User: A phenylalanine on a loop between helices stands out in this site, with charged residues nearby. The target is a DUF5062 domain-containing protein from Gammaproteobacteria, and the binder is a nanobody.

Target sequence: MKKIKHEAQLLKKALQIGEQYARKRGFATFDEGTSNKVKIECIYRLLVEDKVLVPLAVDKEDGPNMKHKLVLWIHKQLPEGHPLLQD

Starting nanobody: QVQLVESGGGSVQAGGSLRLSCAASGSISSILVMGWYRQAPGKQRELVAAITWSGFTDYADFVKGRFTISRDNAKNTVYLQMNSLKPEDTAVYYCKAVARISSSGPRYRNYWGQGTQVTVSS

This is the structural model for those sequences.
């Protein structure tokens, strides 16, 4: 697994953008107090079903790996020179 | 289409227990999350508990370990075991599912049950 700097900040952005993505596709917004674990799985599965992400293998489909998929999803979308891409 | 049918509501004395069930039926291709909300008269509807397909759970702070959500994925059914009930728990309890149906394409939608009354007397 590739080492990613700023993983926590990238996850925060991934959840933010993922919620916007979900809203535009008719998925209801998450209620206040929804845990990150629930948000991560919901956004991950939505993106897989919309073919935005290649699904994890069944034996690798756990919380940490779903989180990492979302982090990579955002990492690839940031413009070069973005502070979150820098060491 | 998707129908959510709640059962298990009723009246109990404070300190008692109830178990709510909610079965989802229809042309369902996937259910992302199911949960329970409640609404007392004059109050806003609030989350009680939610559970994902993988079994991750969220509980509202007022639950304080008294309620347990579980699901049977094979039956598209969610349960809410409610213990140590208080008069403050009196409300209409609604089941919610975030589901995708086979005939509507790739969109997930919210589906709600009609609600079941829970009354806890002192």
């Amino acid at each position: 697994m590739k080492k990613i700097k700023h993983e926590a900040q990238l996850l925060k952005k991934a959840l933010q953008i993922g919620e916007q993505y979900a809203r535009k596709r008719g998925f209801a917004t998450f209620d206040e107090g929804t845990s990150n674990k629930v948000k991560i799985e919901c956004i991950y599965r939505l993106l897989v079903e919309d073919k935005v992400l290649v699904p994890l293998a069944v034996d690798k489909e756990d919380g940490p790996n779903m989180k990492h998929k979302l982090v990579l999803w955002i990492h690839k979308q940031l413009p070069e020179g973005h502070p979150l891409l820098q060491d | 289409q998707v129908q959510l049918v709640e059962s298990g509501g009723g009246s109990v004395q404070a300190g008692g227990s109830l178990r709510l069930s909610c079965a989802a039926s229809g042309s369902i291709s996937s259910i992302l999350v199911m949960g329970w909300y409640r609404q007392a008269p004059g109050k806003q509807r609030e989350l009680v508990a939610a559970i994902t397909w993988s079994g991750f759970t969220d509980y509202a702070d007022f639950v304080k370990g008294r309620f347990t959500i579980s699901r049977d994925n094979a039956k598209n059914t969610v349960y809410l075991q409610m213990n140590s009930l208080k008069p403050e728990d009196t409300a209409v309890y609604y089941c919610k599912a975030v589901a995708r149906i086979s005939s509507s394409g790739p969109r997930y939608r919210n589906y709600w049950g009609q609600g079941t009354q829970v009354t806890v007397s002192s």

How do they meet?

Model: That residue, the target's Phe27, lies against the nanobody's CDR1 and CDR3, while CDR2 covers the target helix bearing Val38 and Glu41. All structures and binding effects here are model predictions, and experiments might show something different. Numbering runs sequentially along each chain, without an antibody scheme. Each mutant is compared with the reference, the best nanobody so far.

User: Suppose I introduce lysine in place of Asp58 and arginine in place of Tyr108. What happens to binding?

Model: Predicted binding decreases sharply. In CDR2, Asp58 hydrogen-bonds to the target's Ser35. In CDR3, Tyr108 rests against the target's Phe27 and Leu46 and hydrogen-bonds to Glu49. The mutant has no reliable placement, and either long, positive side chain could be responsible.

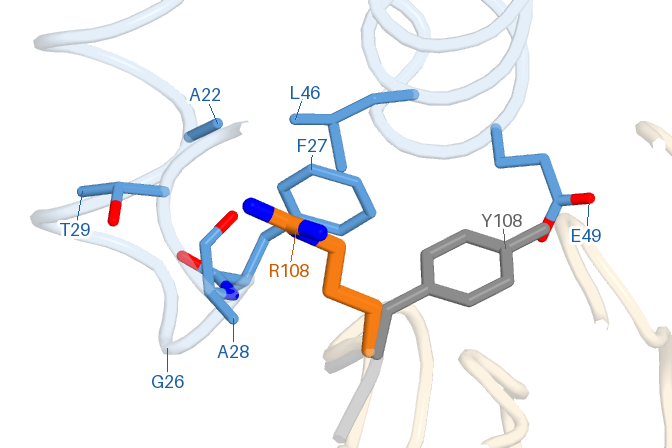
Arginine in place of Tyr108 near the target's Phe27, Leu46 and Glu49, with the old side chain gray, the new one orange and target residues blue. Dashes in these pictures mark polar contacts in a single prediction; the text goes by what most predictions agree on, which may be fewer bonds.

User: Are asparagine in place of Ser54 and threonine in place of Arg100 likely to strengthen binding?

Model: No, they are predicted to weaken it greatly. Ser54 in CDR2 hydrogen-bonds to the target's Glu41 and Arg45, while Arg100 in CDR3 forms salt bridges with its Glu49 and Asp50. Asparagine is bulkier than serine, and threonine cannot form salt bridges. The mutant's position is uncertain, and the two effects cannot be separated.

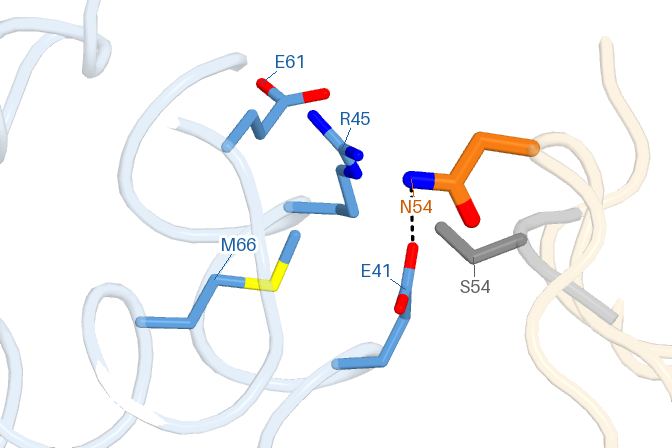
Asparagine in place of Ser54, with the target's Glu41 and Arg45.

User: Can you tell me whether phenylalanine in place of Thr52 damages the interface?

Model: Yes, binding is expected to suffer badly. Thr52 in CDR2 sits against the target's Val38 and hydrogen-bonds to its Glu41. Phenylalanine has no hydroxyl and needs much more room, either of which might explain why no dependable complex emerges.

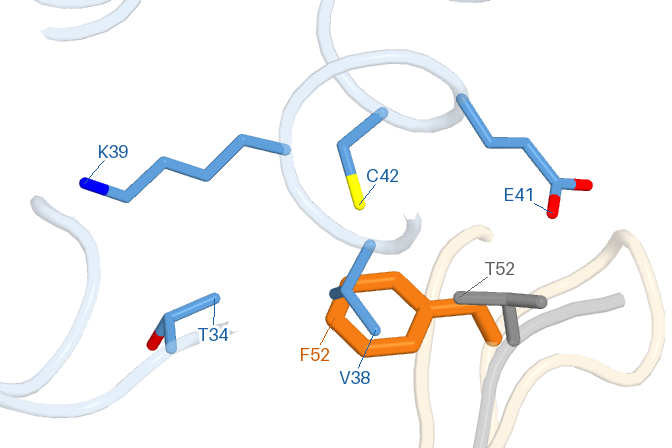
Phenylalanine in place of Thr52, with the target's Val38, Glu41 and Cys42.

User: What consequence do proline in place of Val98 and valine in place of Ile101 have?

Model: Predicted binding becomes stronger, and this mutant becomes the reference. Both positions are in CDR3. Proline keeps valine's contact with the target's Phe27, while position 101 has no lasting contact before or after. The binder's Leu32 also gains the target's Leu46, though the binder's Arg100 approaches the similarly charged target Arg25. Proline may stiffen the loop helpfully, but neither substitution can take the credit alone.

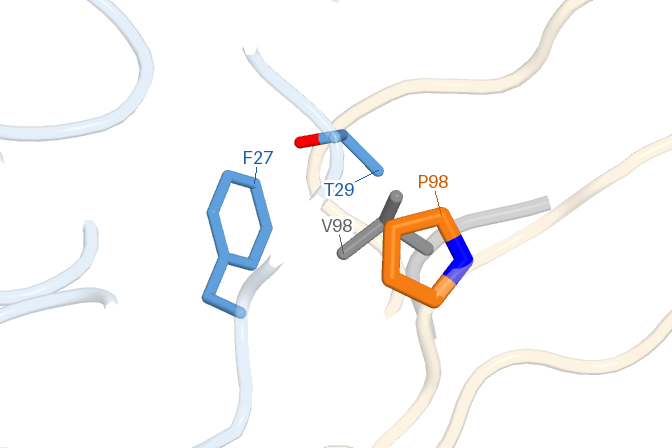
Proline in place of Val98, with the target's Phe27 and Thr29.

User: Suppose I introduce arginine in place of both Tyr108 and Asn110. What happens?

Model: Predicted binding decreases. Arg108 loses tyrosine's hold on the target's Arg25 backbone, Gly26, Phe27, Leu46 and Glu49. In CDR3, Asn110 only grazes the target's Ala28, whereas Arg110 forms a salt bridge with its Glu32. The nanobody shifts, and CDR1 gains backbone hydrogen bonds to the target's Ala28 while losing contacts with Cys42, Leu46 and Glu49. The new bonds apparently fail to repay those losses.

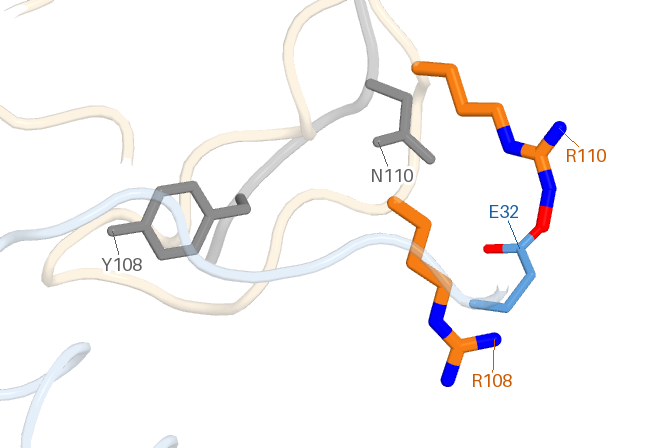
Arginine in place of Tyr108 and Asn110, with the target's Glu32.

User: Is tryptophan in place of Pro98 likely to strengthen binding?

Model: No, it probably weakens it severely. Proline touches the target's Phe27, as valine does in the starting design, but the tryptophan mutant cannot be placed with confidence. Although aromatic rings often pair well, this space seems to suit a compact side chain.

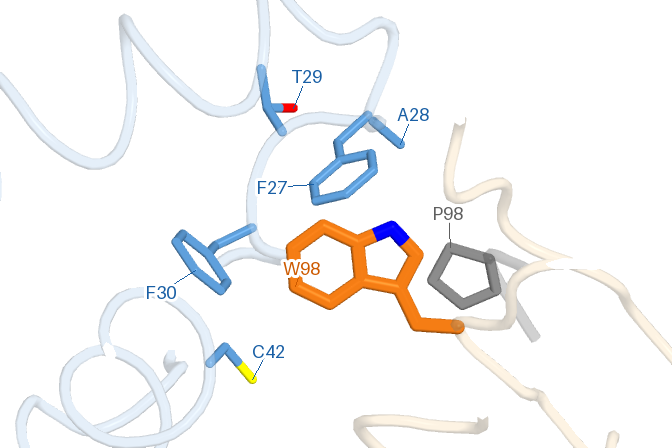
Tryptophan in place of Pro98, with the target's Phe27, Phe30 and Cys42.

User: Does tyrosine in place of Asp58 damage the interface?

Model: Yes, binding likely suffers heavily. Aspartate lies against the target's Val38 and hydrogen-bonds to both the backbone and side chain of its Ser35. With tyrosine, no convincing arrangement appears. A short carboxylate suits hydrogen-bond donors near the start of a helix, and a large ring presumably cannot reproduce that geometry.

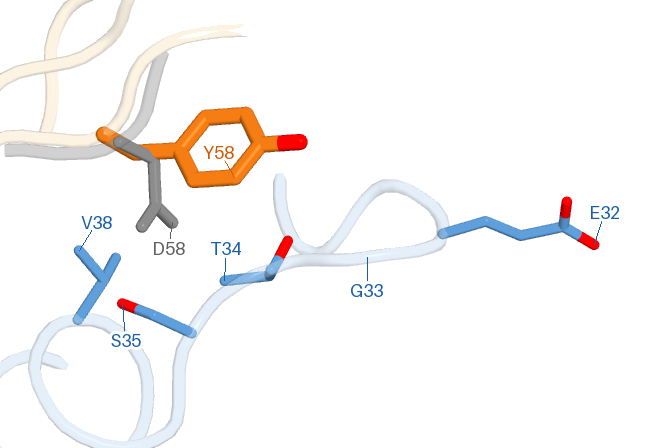
Tyrosine in place of Asp58, with the target's Thr34, Ser35 and Val38.

User: What consequence does valine in place of Thr52 have?

Model: Predicted binding becomes much weaker, and the mutant finds no settled position. Valine is nearly threonine's size and shape, with a methyl where the hydroxyl was. That suggests the hydrogen bond to the target's Glu41 matters, and that nonpolar contact with its Val38 is insufficient.

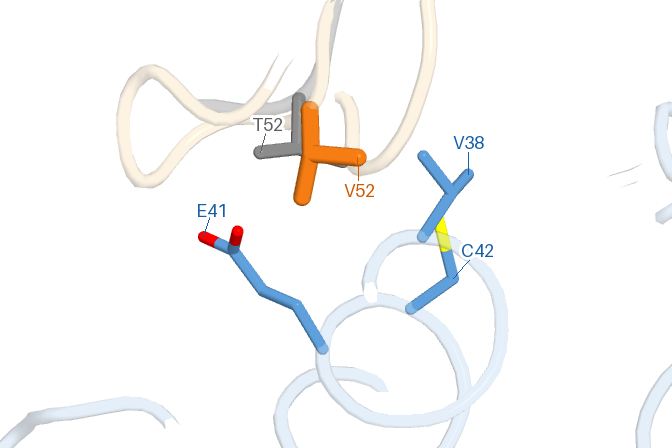
Valine in place of Thr52, with the target's Val38, Glu41 and Cys42.

User: Suppose I introduce arginine in place of Trp53. What happens to binding?

Model: Predicted binding increases, so this is the new reference. Tryptophan in CDR2 leans on the target's Arg45. Arginine keeps that contact and adds a salt bridge to the target's Glu49. This seems to outweigh both the repulsion from Arg45 and the binder's Arg100 lying less snugly against Glu49.

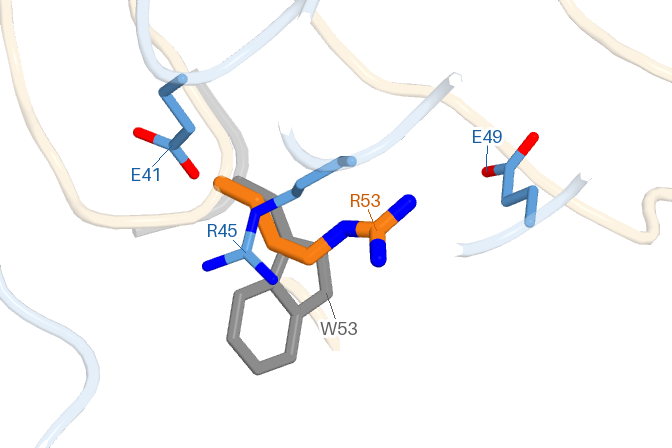
Arginine in place of Trp53, with the target's Glu41, Arg45 and Glu49.

User: Is leucine in place of Val33 likely to strengthen binding?

Model: Yes, likely, and it joins the reference. Valine in CDR1 touches only the target's Cys42, whereas the longer leucine also reaches its Phe27 and Phe30. The binder's Tyr108 settles against the target's Gly26 as well. Fuller coverage of a hydrophobic patch plausibly explains the gain.

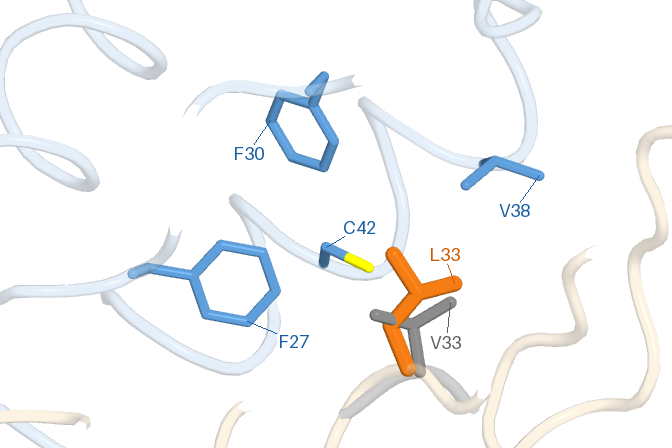
Leucine in place of Val33, with the target's Phe27, Phe30 and Cys42.

User: Can you tell me whether lysine in place of Asn110 damages the interface?

Model: Yes, binding is expected to suffer greatly, with no trustworthy placement for the mutant. Asparagine merely brushes the target's Gly26 and Ala28, so its contacts do not explain the drop. A long, positive side chain may be unwelcome here, which would also fit the earlier mutant carrying Arg110.

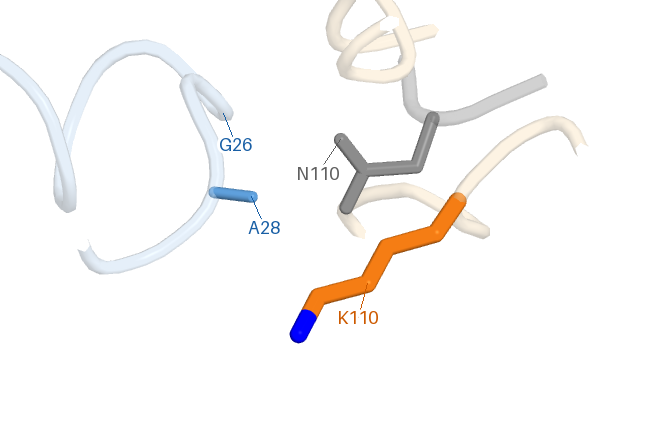
Lysine in place of Asn110, with the target's Gly26 and Ala28.

User: What consequence does methionine in place of Thr52 have?

Model: Predicted binding becomes far weaker. Methionine still touches the target's Val38 and Glu41 and reaches Cys42, but the hydrogen bond to Glu41 disappears. The binder's Leu32 and Leu33 both lose Cys42, and Leu33 loses the target's Phe30, despite CDR3 gaining contact with Arg25. Methionine seems to crowd its neighbors and, like phenylalanine and valine, lacks threonine's hydroxyl.

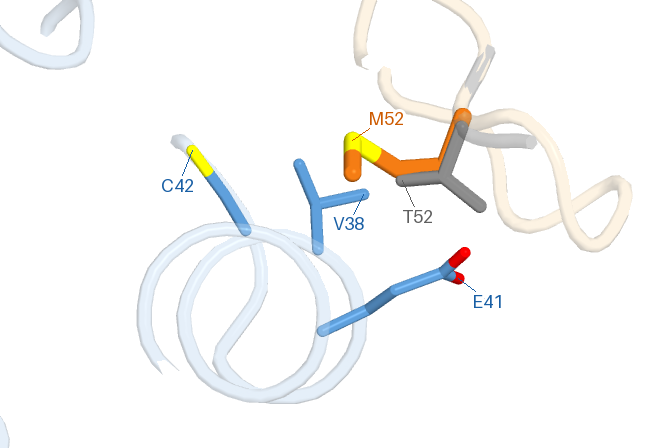
Methionine in place of Thr52, with the target's Val38, Glu41 and Cys42.

User: Suppose I introduce tryptophan in place of Asp58 and leucine in place of Tyr108. What happens?

Model: Predicted binding falls steeply, and how the mutant would sit is unclear. Tryptophan removes the carboxylate that bonds to the target's Ser35, and leucine removes the hydroxyl that bonds to its Glu49. The result with tyrosine at position 58 makes tryptophan a suspect, but leucine's share is unknown.

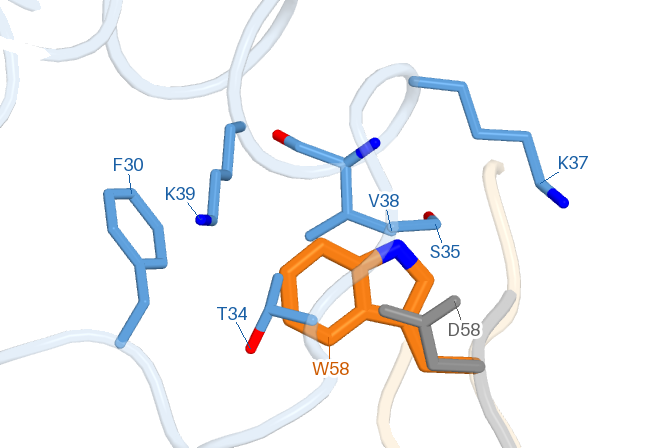
Tryptophan in place of Asp58, with the target's Thr34, Ser35 and Val38.

User: Is alanine in place of Thr57 likely to strengthen binding?

Model: No, it is probably neutral, and the reference keeps threonine. This CDR2 residue only skims the target's Val38, and alanine makes no lasting contact. Unlike its neighbor Asp58, it appears to contribute little.

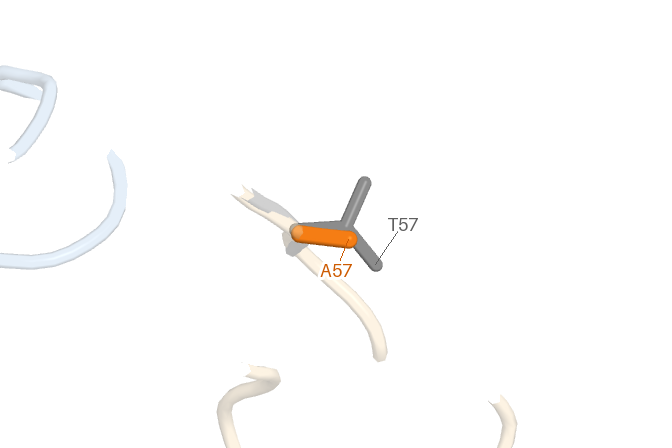
Alanine in place of Thr57, with no target residue close enough to be drawn.

User: Does valine in place of Tyr108 damage the interface?

Model: Yes, binding likely suffers. Valine keeps the backbone hydrogen bond to the target's Arg25 and the contact with Phe27, but loses Gly26, Leu46 and the hydrogen bond to Glu49. The binder's Asn110 gains a bond to the target's Gly26 backbone, yet its Leu32 comes away from the target's Cys42, Arg45 and Leu46. Tyrosine's reach may help seat CDR1 too.

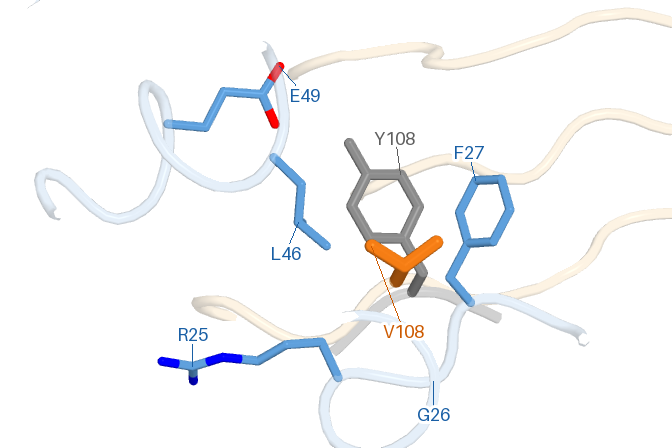
Valine in place of Tyr108, with the target's Arg25, Phe27, Leu46 and Glu49.

User: What consequence does tyrosine in place of Arg107 have?

Model: Essentially none. Predicted binding is about the same, and the reference keeps arginine. Either CDR3 side chain lies along the target's Arg25, although only arginine hydrogen-bonds to the backbone of its Lys24. That bond may be dispensable, or its loss may be offset by removing a positive charge beside Arg25.

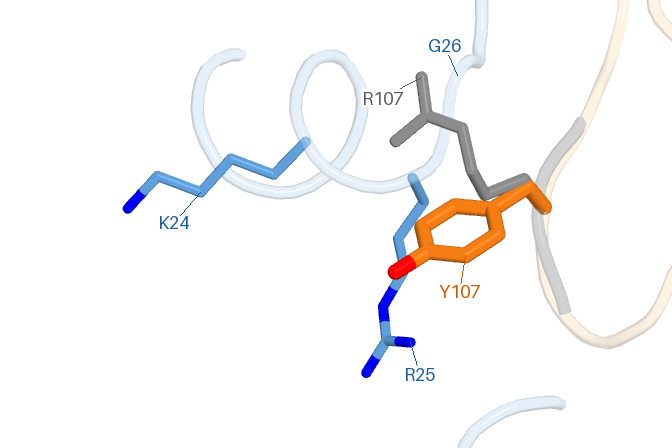
Tyrosine in place of Arg107, with the target's Lys24, Arg25 and Gly26.

User: Suppose I introduce aspartate in place of Tyr108. What happens to binding?

Model: Predicted binding decreases drastically. Aspartate only grazes the target's Phe27 and Ala28, giving up tyrosine's hydrogen bonds to Arg25 and Glu49 and its contact with Leu46. The binder's Arg107 also leaves the target's Arg25, and its Phe56 leaves the target's Gly63. A short, negative side chain seems poorly matched to a hydrophobic surface bordered by a glutamate.

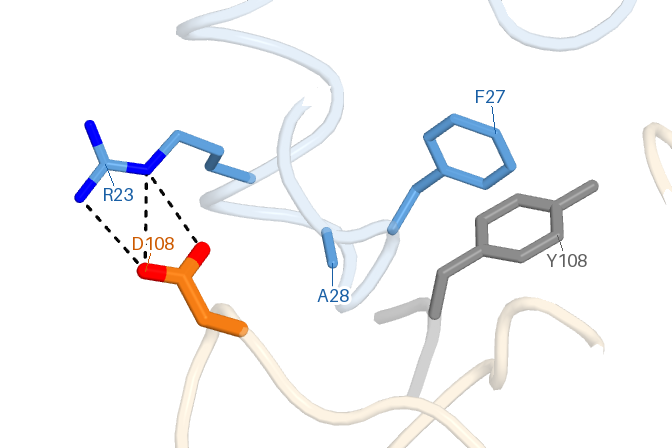
Aspartate in place of Tyr108, with the target's Arg23, Phe27 and Ala28.

User: Which design comes out best overall?

Model: The one with leucine in place of Val33, arginine in place of Trp53, proline in place of Val98 and valine in place of Ile101. It is predicted to bind far better than the starting nanobody, with a confidently modelled interface.

Final nanobody: QVQLVESGGGSVQAGGSLRLSCAASGSISSILLMGWYRQAPGKQRELVAAITRSGFTDYADFVKGRFTISRDNAKNTVYLQMNSLKPEDTAVYYCKAPARVSSSGPRYRNYWGQGTQVTVSS

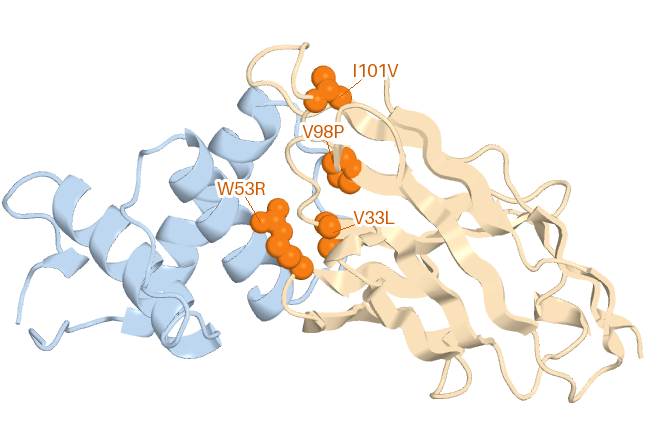
The whole final complex, with the target pale blue, the binder pale orange and side chains that differ from the start as orange spheres.

User: What does this target want from a binder?

Model: The predictions favor close nonpolar coverage of the target's Phe27, Phe30, Cys42 and Leu46. The binder supplies it through Leu32, Leu33, a compact residue at 98, and Tyr108, whose hydroxyl also reaches the target's Glu49.

Around that patch, they favor short polar side chains: Thr52 for the target's Glu41 and Asp58 for its Ser35. Arginine at binder position 53 suits the target's Glu49. Ser54 and Arg100 also look worth keeping for their hydrogen bonds and salt bridges, though they are only changed together. Binder positions 57 and 107 tolerate the substitutions tried.

The predictions argue against losing the hydroxyl at binder position 52, putting large rings at 58 or 98, shortening or charging Tyr108, and placing lysine at 110.